# Side-chain chemistry at a minibinder interface with uracil-DNA glycosylase

The site considered here, on uracil-DNA glycosylase from *Paenibacillus*, poses a problem of mixed chemistry. Arginines and small polar groups lie beside prolines, aliphatic side chains and exposed loop backbone, so a binder must cover nonpolar surface while compensating the polar groups from which it displaces water.

The target sequence is: MSQTQQQIREFVAGVQAYVSPVNVINPWRDYVAGYDIGPEAVKIRCEHLVRYLEPRMSKARYIFIAEAVGYQGARFSGVPLTSERMVTGNHSLVNHQMIFAGDPGVRTSLANIAKPNRSQALYGFAEPTASIIWGEVLSSSRWKPTDFIFWNIYPFHPYQSAENRMTNRTPTLAELEDGVVFARQLMQLNPDAQIVAIGRKSADTLSSHLIKNHHVPHPANGRAVQFQKAVRSII

The starting design, an 82-residue minibinder with two helices joined by a loop, is: SIIEAIEEMMEALRKVIFKLEYEMAFEYAQNNGGGDDDDDDDDDDDDNDEAQEMYNKFDEMIYVLQQMLDALEAMMKAIEKS

The two are predicted to dock like this:
Amino acid sequence: MSQTQQQIREFVAGVQAYVSPVNVINPWRDYVAGYDIGPEAVKIRCEHLVRYLEPRMSKARYIFIAEAVGYQGARFSGVPLTSERMVTGNHSLVNHQMIFAGDPGVRTSLANIAKPNRSQALYGFAEPTASIIWGEVLSSSRWKPTDFIFWNIYPFHPYQSAENRMTNRTPTLAELEDGVVFARQLMQLNPDAQIVAIGRKSADTLSSHLIKNHHVPHPANGRAVQFQKAVRSII
Amino acid sequence: SIIEAIEEMMEALRKVIFKLEYEMAFEYAQNNGGGDDDDDDDDDDDDNDEAQEMYNKFDEMIYVLQQMLDALEAMMKAIEKS
Repeated sequence: MSQTQQQIREFVAGVQAYVSPVNVINPWRDYVAGYDIGPEAVKIRCEHLVRYLEPRMSKARYIFIAEAVGYQGARFSGVPLTSERMVTGNHSLVNHQMIFAGDPGVRTSLANIAKPNRSQALYGFAEPTASIIWGEVLSSSRWKPTDFIFWNIYPFHPYQSAENRMTNRTPTLAELEDGVVFARQLMQLNPDAQIVAIGRKSADTLSSHLIKNHHVPHPANGRAVQFQKAVRSII
Repeated sequence: SIIEAIEEMMEALRKVIFKLEYEMAFEYAQNNGGGDDDDDDDDDDDDNDEAQEMYNKFDEMIYVLQQMLDALEAMMKAIEKS
């Protein structure tokens, strides 16, 4: 196993070790009956994350750090800012080979939880924000997709309540503080990378820890055009 | 030929699906119902059901188009074997 492969596995093991607080799912540790395909879902998501990092770790030129994991994204895909539809080879814009080499990833959500949405039940969850962020990376003539690592300042999935697990809530200040260690580790492993903070909560948390970053607006909440312009001025 | 016609239909469908996936995601994000909350730690993302329902309706269109594309691909394979 190469030094980089060992570093990736140690990083992912650290992420797996995080014990979820109330109303948080750690996609790389937690199996949730009725939502995940089975206990193997955790291993599959970890494999997706390891495979995603392999062509990127130590070499990334940019780390994009958003707010938190969503159920449409890394909760089931295991890859930050990346939907199940993308990892499974069912997305027309983002080919799974842009994410990682080899075979498509494996769906970890139960198809039944996407009902009545037939598209998501058959092809996996879609995430509109991920499509926009990937779109900017893919439109670059200067950089390859593997020059970027996507992350979240709180790298776990906060949801409203046990009855509303298919929701996304804003992380608390305590949760944001818990997450900073993982962003710092990722930066240390990628010494040539510049940090792009997507959204105010990511930017403010990074800045409060004296981590240099380029703040761009999150594309949601009517700011997709502003996001695109800001990113294009940086990369 | 029949094969050329099917290939042209498949290419047209791929272009439509590509456009729908990207532009619908853009329109969803651009028109997402959250207010201006730059100075607020709480935002509106925890219950944006209307925007998600709109995206789901467009995603259903993608489902139908993808089913058509899959059927044409199966037809091409069947013709190529005959």

All structures and outcomes described are computed rather than measured, and may not reflect real binding. Each candidate is made from the best design so far, called the template, and is compared with it.

## The facing surfaces of the two helices

If Y55L is introduced, the predicted verdict for binding is a large improvement. Tyr55, on the binder's second helix, rests against target Ala126 and Pro128, whereas leucine keeps only the proline contact. The first helix also adjusts: binder Glu21 exchanges its hydrogen bonds to target Ser92 for a salt bridge with Arg85, and binder Ala25 and Phe26 reach target Ile132, with Phe26 leaving Val225. The smaller side chain may let the helices settle more favorably on the site. This candidate becomes the template.

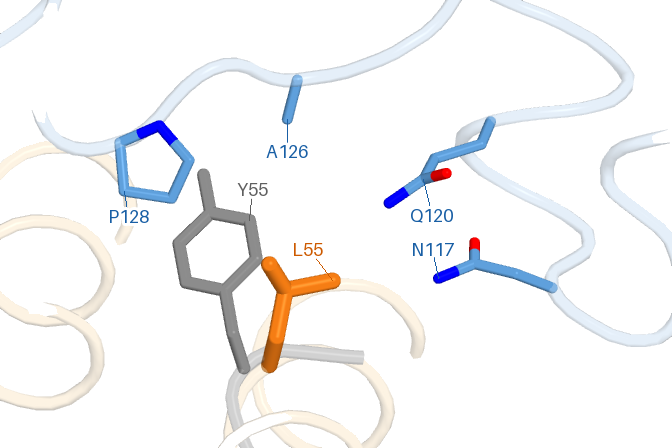
Y55L is shown with the old side chain in gray, the new one in orange, and target Asn117, Gln120, Ala126 and Pro128 in blue. Each close-up shows one of several predicted models, with close polar atoms joined by dashes; the description keeps to bonds found in a majority of the models.

The variant Y63I leads to a large loss of predicted affinity. Binder Tyr63, on the second helix, lies across target Arg118, Ser119 and Leu122. With isoleucine the complex cannot be modelled reliably, so the new contacts are unknown. A short, branched side chain plausibly cannot span the surface that tyrosine covers.

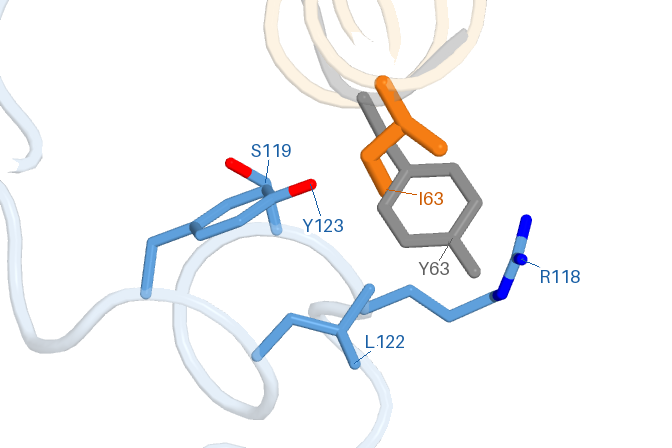
Y63I is shown with target Arg118, Ser119, Leu122 and Tyr123.

Assessed with I17V, the binder is predicted to underperform the template. Ile17, on the first helix, sits against target Ser92, which valine only grazes. That small difference need not be the cause, since reduced bulk or valine's modest helix propensity could also matter.

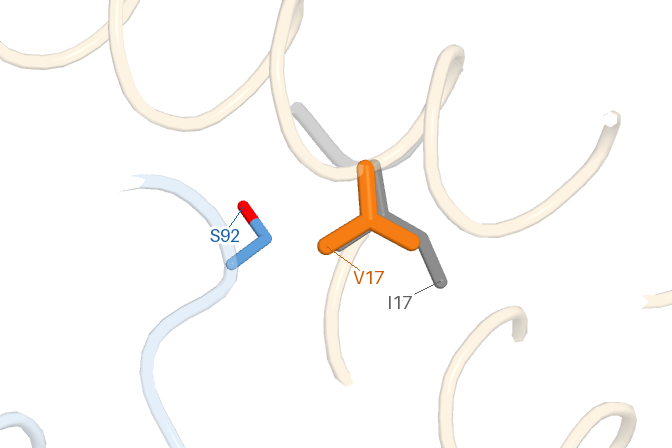
I17V is shown beside target Ser92.

For E60Q, the computed consequence is that binding worsens greatly. Glu60, on the binder's second helix, forms a salt bridge with target Arg118, and the glutamine candidate yields no trustworthy placement. Because glutamine is similar in size but neutral, the negative charge is probably what this position requires.

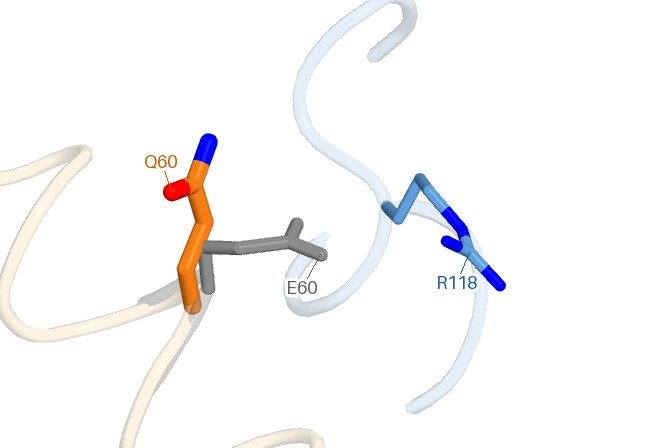
E60Q is shown beside target Arg118.

## The first helix and the linker region

The predicted affinity of A29F+N32G+Q66N marks an improvement over the template. Ala29, late in the first helix, makes backbone hydrogen bonds with target Asn221 and Gly222. Phenylalanine keeps the Gly222 bond and fits its ring among target Pro128, Thr129, Ile132, Pro219 and Ala220. In the binder's loop, Gly32 gives up the marginal contacts of Asn32, while on the second helix Asn66 lies against target Tyr123 as glutamine does. Filling a largely nonpolar hollow is an attractive explanation, but no candidate separates the three replacements. All are carried forward.

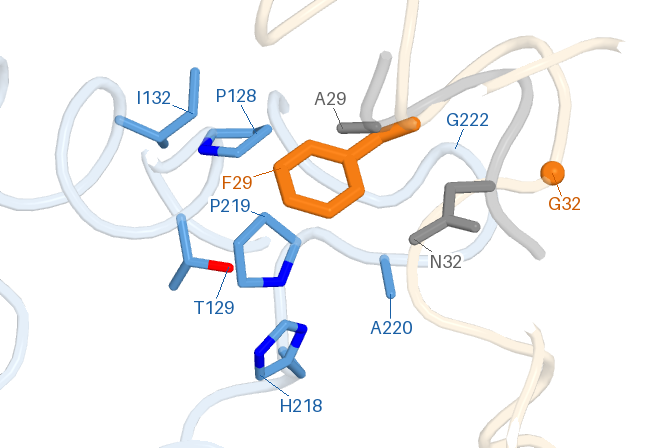
A29F and N32G are shown with target Pro128, Thr129, Ile132, His218, Pro219, Ala220 and Gly222.

Modelled binding by the F18G variant surpasses that of the template. Phe18, on the first helix, covers target Ser92 and Leu93 and hydrogen-bonds to Ser92 through its backbone, whereas glycine scarcely reaches either. Some polar contacts disappear elsewhere, but binder Asp59 gains a hydrogen bond to target Ser119, and binder Tyr63 and Asp70 engage target Tyr123. Removing the ring may allow the second helix to seat more closely. F18G joins the template.

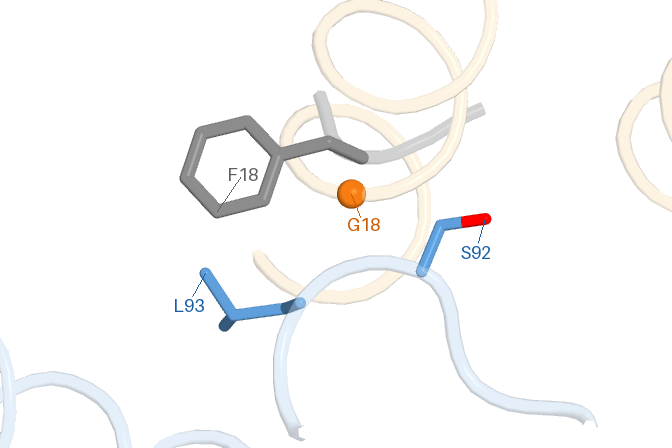
F18G is shown with target Ser92 and Leu93.

If D42G is introduced, the expected verdict is essentially no change in binding. Neither residue, in the acidic stretch at the start of the second helix, holds a persistent target contact. Nearby, binder Asp44 gains a hydrogen bond to target Thr170 but approaches the like charge of target Glu67. The template is retained.

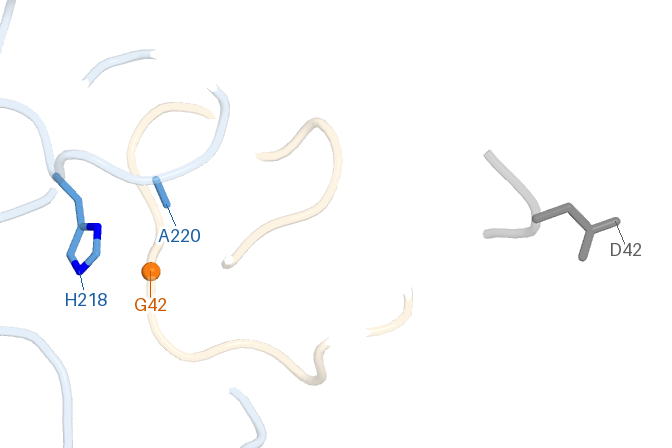
D42G is shown with target His218 and Ala220, the old binder superimposed on the new pose.

The variant Y28L brings a large loss of predicted affinity. On the first helix, leucine meets target Pro128 just as Tyr28 does, so the local contact does not explain the result. Farther away, binder Asp59 loses its bond to target Ser119, and binder Tyr63 and Asp70 release target Tyr123, suggesting that the aromatic ring helps orient the whole binder.

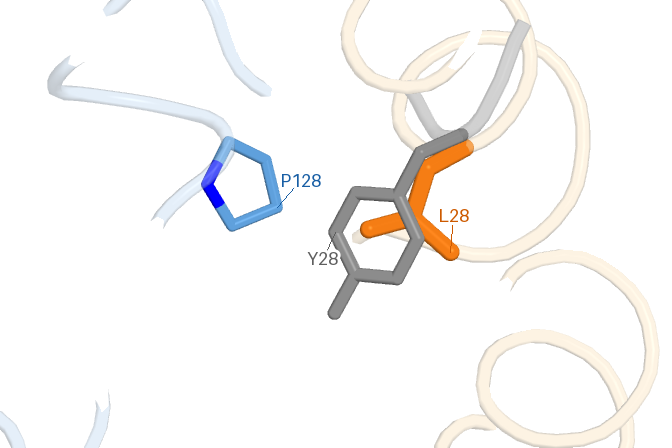
Y28L is shown beside target Pro128.

Assessed with Y28V, the binder is predicted to fall far short of the template. Valine makes no lasting contact with target Pro128, and binder Tyr63 again separates from target Tyr123. Neither aliphatic residue substitutes for tyrosine, whose length and flat face may both be needed.

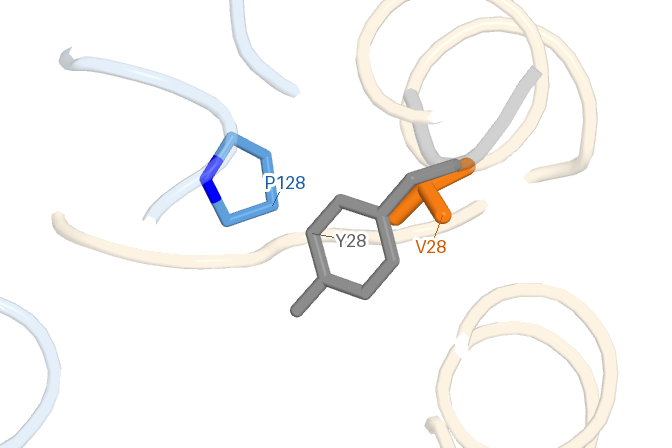
Y28V is shown beside target Pro128.

For F26E, the computed consequence is that binding holds. Phe26, on the first helix, contacts target Ile132, Ala224 and Val225, while glutamate only brushes Ile132 and Gln228. The backbone bond between binder Gly33 and target Asn221 is also lost. This ring appears dispensable despite its contacts, perhaps because a charged substitute can remain solvated. The template keeps Phe26.

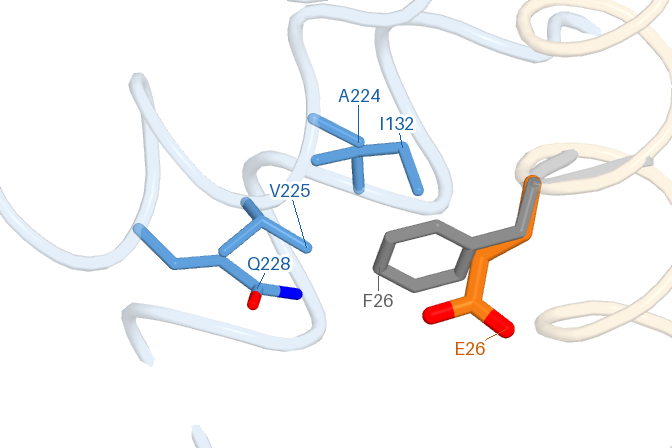
F26E is shown with target Ile132, Ala224, Val225 and Gln228.

## The second helix near target Tyr123

The predicted affinity of Y63H marks a steep decline from the template. Binder Tyr63 spans target Arg118, Ser119, Leu122 and Tyr123, but histidine reaches only Ser119 and Leu122. Binder Glu21, Asp59 and Gln67 also lose polar links to target Arg85, Ser119 and Tyr123, respectively. Together with Y63I, this suggests a need for a large aromatic side chain.

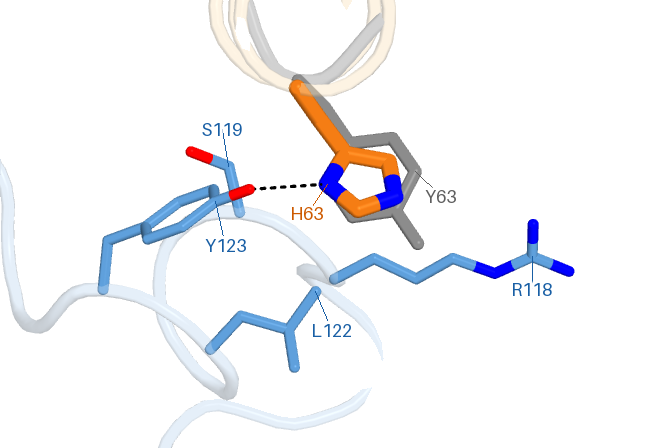
Y63H is shown with target Arg118, Ser119, Leu122 and Tyr123.

Modelled binding by the N66L variant trails that of the template. Leucine preserves asparagine's packing against target Tyr123 and adds a backbone hydrogen bond to it. However, binder Glu21 loses its salt bridge with target Arg85, and binder Asn56 and Asp59 lose hydrogen bonds to target Asn117 and Gln120. The local gain seems to come at the expense of the wider polar network.

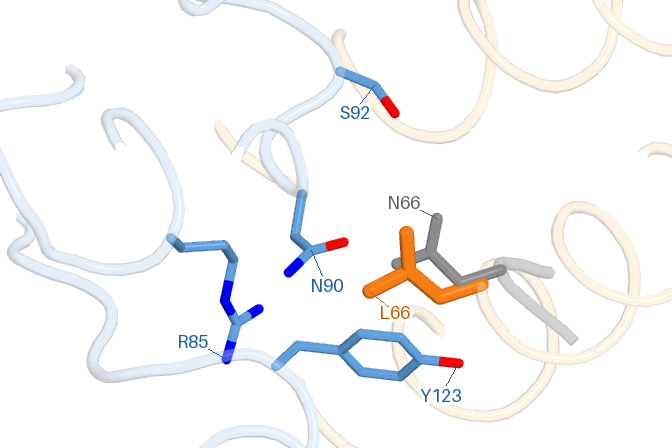
N66L is shown with target Arg85, Asn90, Ser92 and Tyr123.

## The surface around target Ser92 and Ser131

If I17L is introduced, the predicted verdict is no appreciable change, and the template stands. Leucine, like valine, has only a glancing contact with target Ser92, so loosening that contact cannot alone explain the I17V result. Leucine's equal bulk to isoleucine, or its suitability for a helix, may account for the difference.

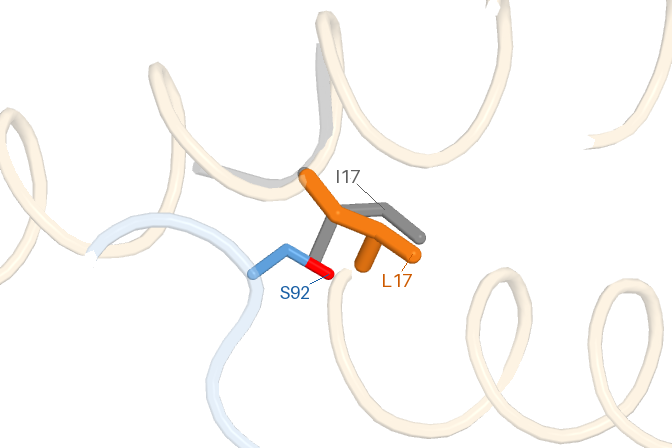
I17L is shown beside target Ser92.

The variant A25H gives parity in predicted affinity. Ala25, on the first helix, touches target Pro128 and Ile132, while histidine keeps Pro128 and trades Ile132 for packing and a hydrogen bond with Ser131. Gains may be offset by the lost links from binder Asn56 and Asp59 to target Asn117 and Arg85. Alanine is retained.

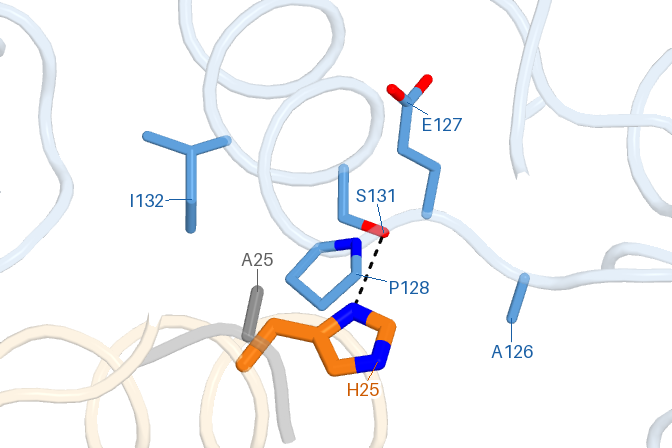
A25H is shown with target Ala126, Glu127, Pro128, Ser131 and Ile132.

Assessed with E21D+G34F+L69V, the binder is predicted to underperform the template by a wide margin. On the first helix, the shorter Asp21 hydrogen-bonds to target His91 and Ser131 but lacks glutamate's salt bridge with Arg85. Binder loop position 34 remains marginal to the interface, and Val69 on the second helix loses leucine's faint contact with target Ser92. The missing salt bridge is a plausible cause, although the effects of the three replacements cannot be separated.

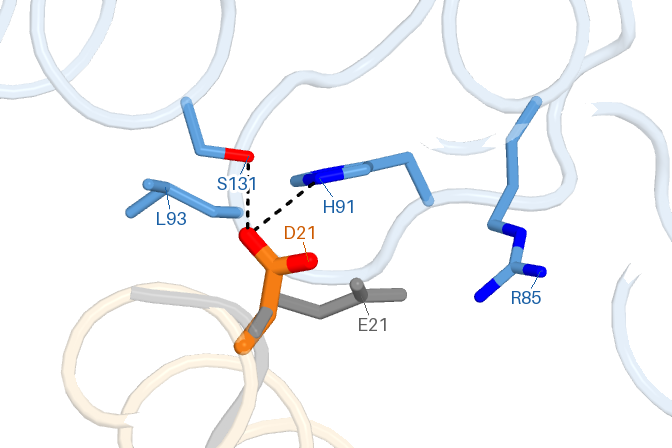
E21D is shown with target Arg85, His91, Leu93 and Ser131.

## The interface as a whole

The best design carries F18G+A29F+N32G+Y55L+Q66N. Its interface is modelled with confidence, and it is predicted to bind far better than the starting design.

Its sequence is: SIIEAIEEMMEALRKVIGKLEYEMAFEYFQNGGGGDDDDDDDDDDDDNDEAQEMLNKFDEMIYVLNQMLDALEAMMKAIEKS

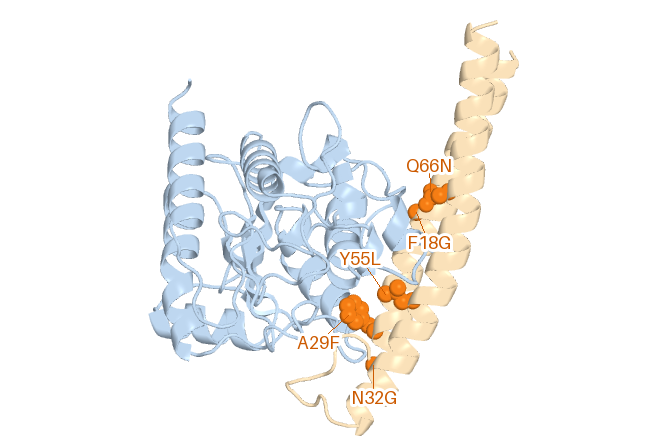
The final complex is shown with the target in pale blue, the binder in pale orange and the side chains that differ from the start as orange spheres.

The predictions favor large aromatic residues at two binder positions: Tyr28 against target Pro128, and Tyr63 across the target helix from Arg118 to Tyr123. They also favor a negative charge at binder position 60, facing target Arg118, and, less certainly, the reach of binder Glu21 toward target Arg85. Binder Phe29 in the nonpolar hollow is favored as part of a combination with Gly32 and Asn66.

Elsewhere on the binder, less bulk can be preferable, with leucine favored over tyrosine at position 55 and glycine over phenylalanine at 18. Positions 25, 26 and 42 tolerate the replacements tried, and 17 accepts isoleucine or leucine. The predictions argue against shrinking Tyr28 or Tyr63, neutralizing Glu60, or placing valine at 17 or leucine at 66.